Target, disease resistance RPP13-like protein 1 from Fagales: MLSKLTWSILISGLRNFESFEQQQQHDLLALQIDIKDCPNFMSFPYGGLRATNLTWFNIHNCTSLMSLPEKMHILLRSLKYLEIRDCPEIESFPEGGLPPTLIEISITNCEKLVASRMGWGLENLPSLAKLKIGGKSEDVKSFPEAGLLPNSLTHLTISDFPSMESLDKKCLRHLTSLRYLDIFRCPKFKFLPEEGLPVSLRYLEIMNVLC

Starting minibinder, 94 residues: DPKKQLLDIYEDKDGNYVVKNYRAEPDDYVVVARLVINEDGKVIDKKAKKVKADDEDLDVFDDDDDVDDDIDVDDMFGGLKVEAGKNKLSLTQD

The predicted pose of the binder on its target:
């Protein structure tokens, strides 16, 4: 068998880099793609990024990036782990939604993307087990909203919401698989009543909650 | 962990793209291949060396002692073509 090399690709600190290019028929044999600290990076290939073996996709501190690759649900069909951090200009996930293969999603310090969270379609992700969400999103007063989170979720981490005051107990009660709940650095978070937590919960951690 | 080929792409102080490729070798050695691509997309340097995997300077190329001319840099990239233009990066797999 001709050995298929699978690549772990790290692109970092390219100051003038604006676009990632790909030929239409090309399938990039990457297992992992990390793009970080590329301040002028603005675009993925026309029609989306075809990487059908991609399992880890991480984008960190790409401050000019406004959109993710088109057709992720088709072209990134093996994707399990998605992390987007410090990308303040990304507005929404692309039409067609997220790959149904996703197991873990981490979205932090992506204010515009978090503001569009009701359109992420997380409730349609059958394998989603872990979510981390947070950062400078002032519109979050109570979390989670009805219909936001899927019943498959086992781990929820909430961090750095400057205006979050409470958890929505009715919505949490519907998370019948939730085992771990972590809340970090939410300065207005005042109270977590014992009543209303999911019966499945095994671990609860709240750190740096300041009044 | 499955065997994977590591590709690091970053920018040096002169604005050139540096493309490094790492291949594991027996006895805890690593072959490191490095391409330098200028802003016009021309490959202006190719080097490779074999070093211990736990060497803190494994990805540092000094002038005299780091280069192993017996290592085929192009073979290290195994059909992955890295092309750069002024504002663009293209990764093409054969």
């Amino acid at each position: 068998m001709l050995s298929k090399l699978t690549w772990s690709i790290l692109i970092s600190g390219l100051r003038n880099f604006e676009s990632f290019e790909q030929q239409q028929q090309h399938d990039l044999l990457a297992l992992q793609i990390d793009i970080k600290d590329c301040p002028n990076f603005m675009s993925f290939p026309y029609g989306g990024l075809r990487a059908t073996n991609l399992t880890w996709f991480n984008i960190h501190n790409c401050t000019s990036l406004m959109s993710l690759p088109e057709k992720m649900h088709i072209l990134l069909r093996s994707l399990k782990y998605l992390e987007i951090r410090d990308c303040p200009e990304i507005e929404s996930f692309p039409e067609g939604g997220l790959p149904p293969t996703l197991i873990e999603i981490s979205i932090t310090n992506c204010e515009k993307l978090v503001a569009s969270r009701m359109g992420w379609g997380l409730e349609n992700l059958p394998s989603l087990a872990k979510l981390k969400i947070g950062g400078k999103s002032e519109d979050v007063k109570s979390f989670p909203e009805a219909g936001l989170l899927p019943n498959s979720l086992t781990h929820l981490t909430i961090s750095d919401f400057p205006s979050m005051e409470s958890l929505d107990k009715k919505c949490l009660r519907h998370l019948t698989s939730l085992r771990y709940l972590d809340i970090f650095r939410c300065p207005k978070f005042k109270f977590l009543p014992e009543e209303g937590l999911p019966v499945s919960l095994r671990y609860l951690e709240i750190m740096n909650v300041l009044c | 962990d499955p065997k994977k080929q590591l590709l690091d792409i970053y920018e040096d102080k002169d604005g050139n793209y540096v493309v490094k490729n790492y291949r594991a070798e027996p006895d805890d050695y690593v072959v490191v291949a490095r391409l330098v691509i200028n802003e016009d997309g021309k490959v202006i340097d190719k080097k490779a060396k074999k070093v211990k995997a736990d060497d803190e300077d494994l990805d540092v190329f000094d002038d005299d002692d780091d280069v192993d001319d017996d290592i085929d840099v192009d073979d290290m990239f195994g059909g992955l073509k890295v092309e750069a233009g002024k504002n663009k990066l293209s990764l093409t797999q054969d």

The site centred on two target strands, L5 to S12 and S19 to E21, and their neighbouring loops. The binder's first strand paired with the former through backbone hydrogen bonds from Q5, L7 and I9, and its sixth strand paired with the latter through L89. Binder side chains covered the target's hydrophobic W7, I9, I11, L14, F17 and F20, while binder E11 formed a salt bridge with target R15. All structures and binding outcomes here were computed, and none was checked by experiment.

Predicted affinity with S90N and T92S was essentially unaltered. Binder position 90 rested against target E21 as either serine or asparagine, and position 92 traded a glancing contact with target H26 for packing on Q23. Both remained small and polar, which seemed adequate beside these polar neighbours. The starting design remained the current lead.

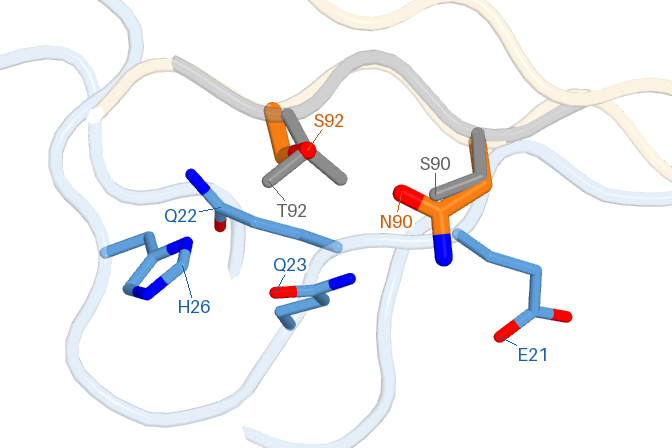
S90N and T92S near target E21, Q23 and H26, with old side chains in gray, new ones in orange and the target in blue. Only one of the repeated predictions is pictured each time, with dashes for its possible hydrogen bonds; some don't hold up in repeat predictions, and the text doesn't count them.

The call for P2T, L6T and F77W was that predicted binding went up. Binder position 2, in a loop, had no steady contact either way. T6 only brushed target W7 and S8, where leucine had packed on S8, and helix position 77 stayed at the fringe of target W7. These contacts did not explain the gain, although a new backbone hydrogen bond between binder L91 and target E21 may have helped. All three replacements entered the current lead, with none separately credited.

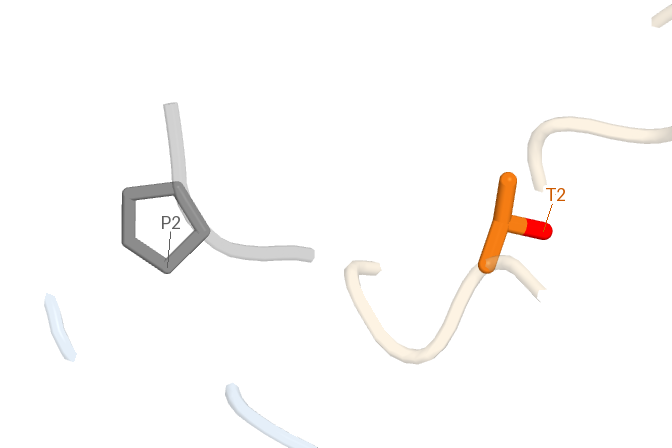
P2T, with the old binder laid onto the new pose and no target residue close enough to draw.

It seemed from the modelling that Q5L with L80F left affinity much lower. Binder Q5 had packed on target L5 and W7 and paired with the backbone of T6 and S8, while binder L80 also leaned on W7. Either replacement might have disturbed the fit around that tryptophan, but the candidate could not be placed reliably and was dropped.

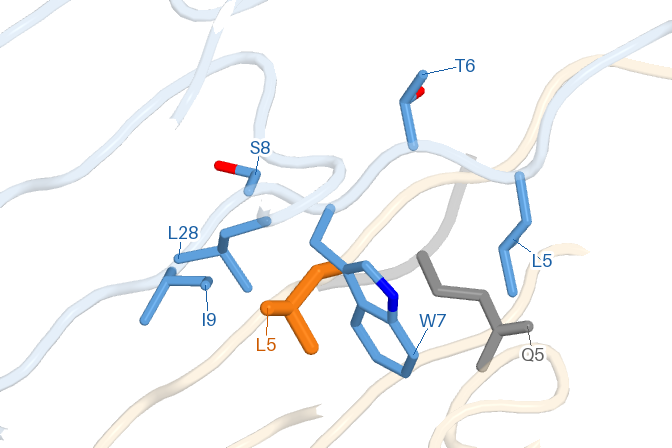
Q5L laid onto the earlier design's pose, near target L5, T6, W7 and S8.

With Q5K and D94E introduced, binding was expected to weaken sharply. Binder K5 still packed on target L5 and W7, but lost the backbone hydrogen bond to T6. The binder's terminal residue lost a faint contact with target H26, and its K3 came away from target S3. Looser strand pairing was a plausible cause, though neither replacement was isolated. The current lead stood.

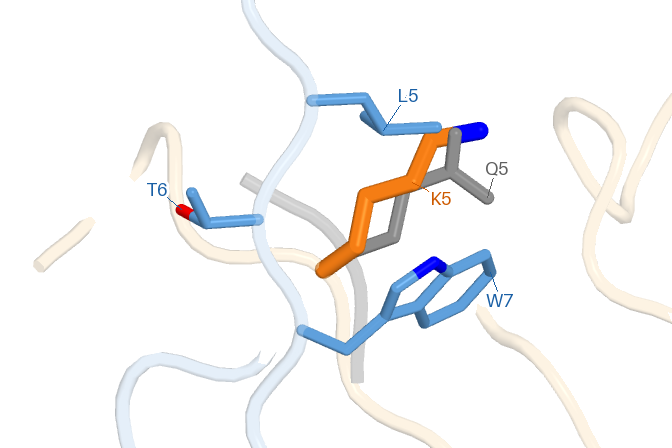
Q5K beside target L5, T6 and W7.

With Y10W, E11N and L80F made, predicted binding was far poorer. Binder Y10 had only skimmed target S12 and L14, whereas E11 had packed on L14 and R15 and held R15 by a salt bridge and a hydrogen bond to its backbone. Asparagine is shorter and uncharged, and phenylalanine at 80 might have crowded target W7. No trustworthy pose emerged to test either idea, and the candidate was discarded.

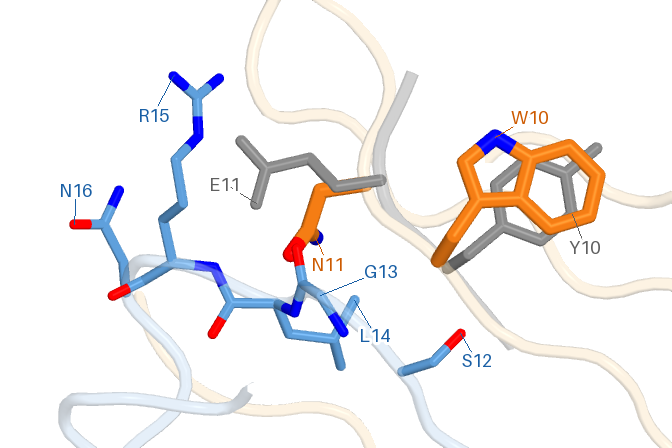
E11N and Y10W laid onto the earlier design's pose, near target S12, L14 and R15.

K4T on the binder put predicted binding up against the current lead. The lysine in the first strand had hardly reached target L5 and T6. Threonine hydrogen-bonded to target T6 and packed on both T6 and W7, although binder K3 lost its packing on target S3. Threonine favours strands and holds a hydroxyl and a methyl close to the backbone, which probably suited this close pairing. K4T was carried forward.

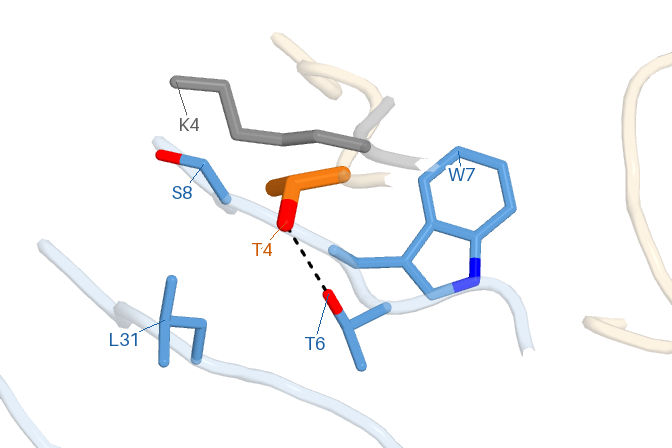
K4T beside target T6, W7 and S8.

Predicted affinity with D8H was about unchanged. Histidine kept the aspartate's packing on target L10 and added a hydrogen bond to S12. That bond may have done little more than replace bonds to water, and the replacement was not kept.

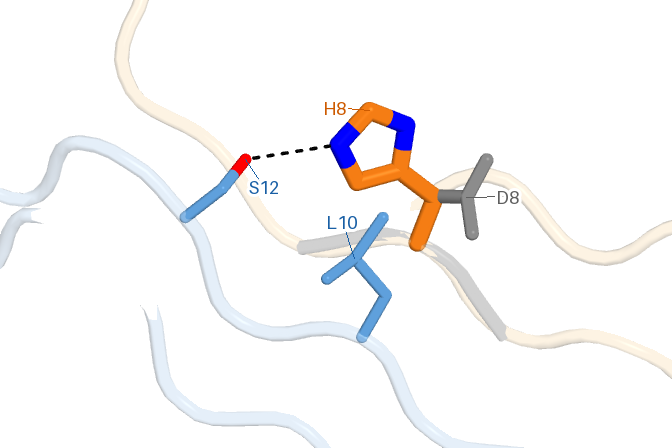
D8H beside target L10 and S12.

For D1W, Y10M and W77L, the computed call was that binding went far down. Tryptophan at the binder's N-terminus packed on target S3, where aspartate had made only passing contacts. Position 10 remained marginal to target S12 and L14, as did position 77 to L5 and W7. The contacts offered no explanation for so large a loss, and the current lead was retained.

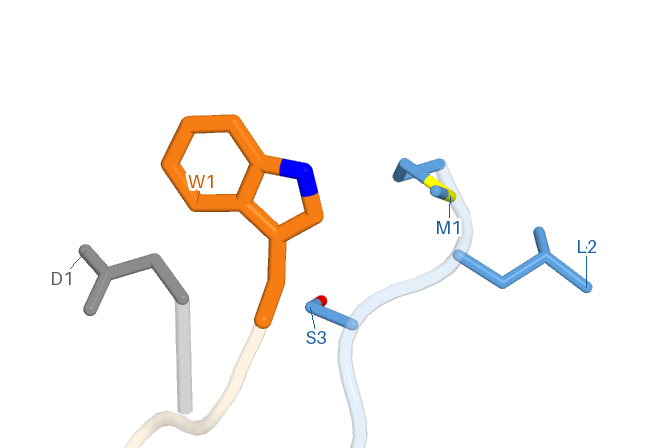
D1W beside target M1, L2 and S3.

K3R with T6K appeared to leave modelled affinity about where it was. Binder R3 kept the backbone hydrogen bonds to target K4 and T6, which do not require a particular side chain, and added packing on L5. Binder D1 also gained a backbone bond to target K4. At binder position 6, threonine had only grazed target S8, and lysine was similarly peripheral. Neither replacement was adopted.

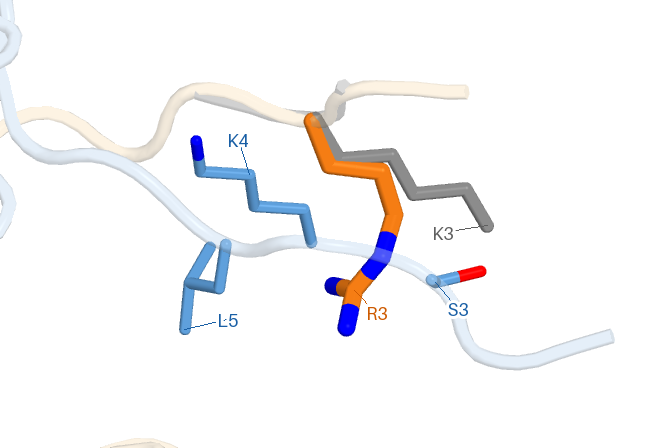
K3R beside target S3, K4 and L5.

Once L7F and I9V were introduced, binding was predicted to weaken greatly. Binder L7 had packed on target W7 and I9, and binder I9 on target I11, with their backbones pairing along target S8, L10 and S12. A bulkier ring at one position and a shorter side chain at the next may have spoiled this hydrophobic fit. The candidate had no dependable pose to confirm that, and was set aside.

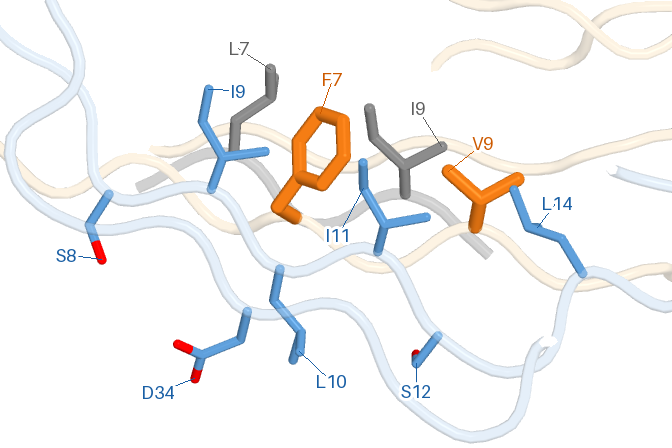
L7F and I9V laid onto the earlier design's pose, near target I9, L10 and I11.

With K13R made, predicted binding was comparable. Both side chains carried a positive charge and, from this binder loop, scarcely met target R15, so little changed at the interface. The current lead kept its lysine.

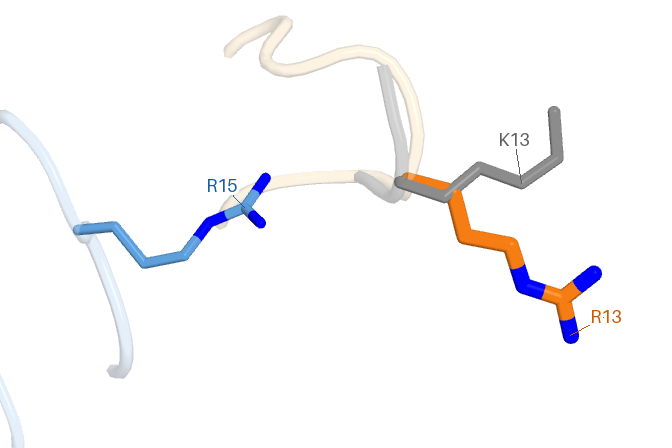
K13R near target R15.

Y10T and A33V on the binder raised predicted binding over the current lead. T10 was as marginal to target S12 and L14 as tyrosine had been, and position 33, in the third strand, made no lasting target contact. However, binder T6 now packed on target L10, and binder D8 no longer did. Both new residues are beta-branched and may have steadied the binder's sheet, though their effects were not separated. Both were carried forward.

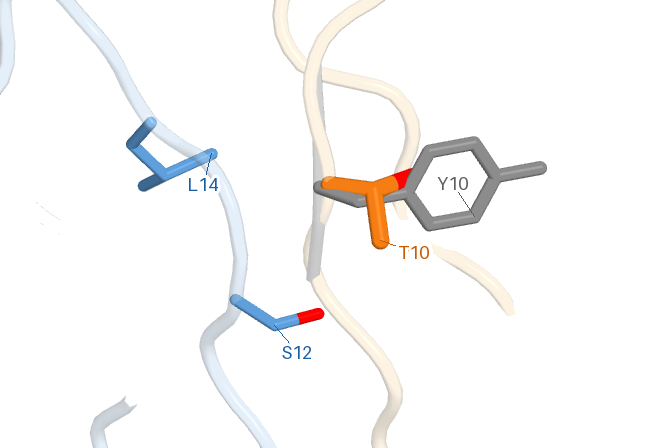
Y10T near target S12 and L14.

Predicted affinity with T6K alone was severely compromised. The binder's threonine had been packing on target L10, whereas lysine lost that contact and only brushed target L5, T6 and S8. The same replacement had been tolerated alongside K3R, when position 6 had no such contact to lose. This suggested that its cost depended on the surrounding design, although K3R might also have compensated. Threonine stayed.

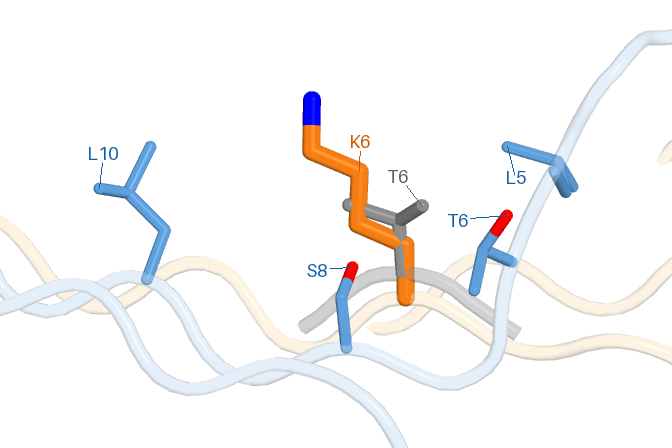
T6K near target L5, T6, S8 and L10.

The call for Q5L, I9L and G78P was a steep fall in predicted binding. Two replacements lay in the paired strand, where binder Q5 had packed on target L5 and W7 and binder I9 on target I11. The third put a rigid proline into a flexible binder loop at the edge of target L5. Without a credible pose the cause remained open, and the current lead was unchanged.

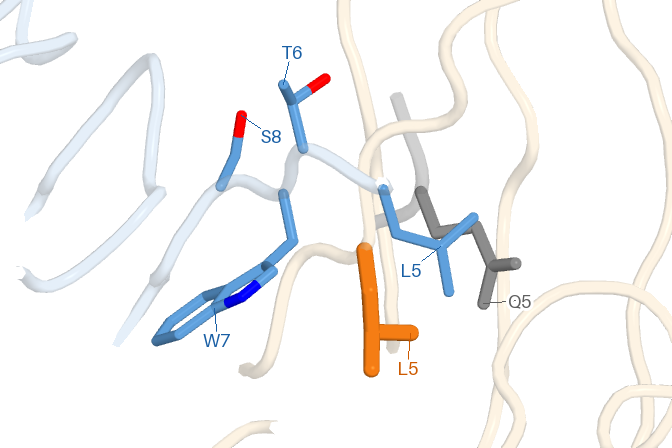
Q5L beside target L5, T6, W7 and S8.

It seemed that Q5L, K88E and L89V left computed affinity much lower. Besides altering Q5 again, this candidate reversed the charge of binder K88, which had formed a salt bridge with target E21, and shortened L89, which had packed on target I11 and F17. Repulsion and poorer packing were both plausible, but the binding geometry was too uncertain to tell. The candidate was dropped.

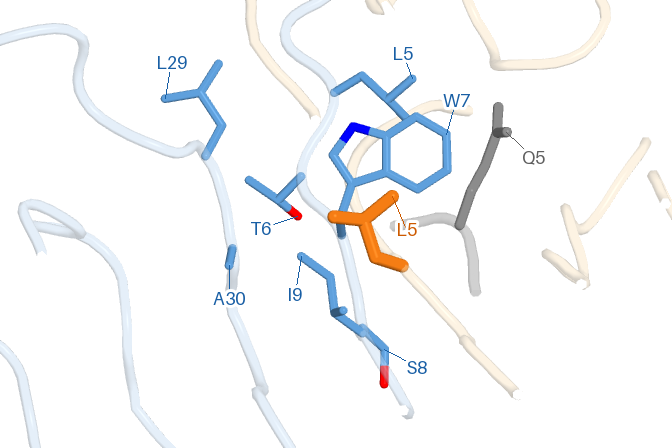
Q5L laid onto the earlier design's pose, near target L5, T6, W7 and S8.

The best design overall carried P2T, K4T, L6T, Y10T, A33V and F77W. It had a confidently modelled interface and was predicted to bind far better than the start.

Final sequence: DTKTQTLDITEDKDGNYVVKNYRAEPDDYVVVVRLVINEDGKVIDKKAKKVKADDEDLDVFDDDDDVDDDIDVDDMWGGLKVEAGKNKLSLTQD

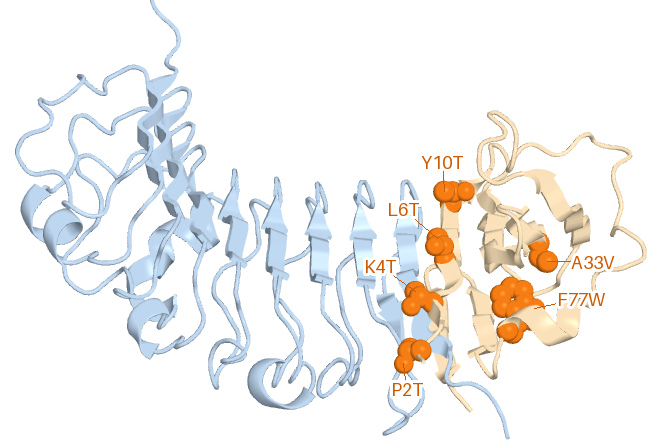
The final complex, with the target in pale blue, the binder in pale orange and side chains that differ from the start as orange spheres.

The predictions favoured a binder that paired backbones with both target strands, through positions 3, 5, 7 and 9 on one side and 87, 89 and 91 on the other. Aliphatic side chains at binder L7, I9, L80, L89 and L91 covered target W7, I9, I11, F17 and F20. At the edges, binder E11 met target R15, Y17 rested on target L14, and the positive K88 faced target E21. The clearest preferences, each from a single replacement, were for threonine over lysine at binder position 4, against target T6 and W7, and at position 6 once it packed on target L10.

Similar polar residues were tolerated at binder positions 13, 90 and 92, as was histidine at 8, without predicted benefit. The predictions argued against leucine or lysine in place of Q5, reshaping L7, I9, L80 or L89, and removing or reversing the charges of E11 and K88. Each of those changes came with other replacements, so the warning applied most firmly to the combinations tried.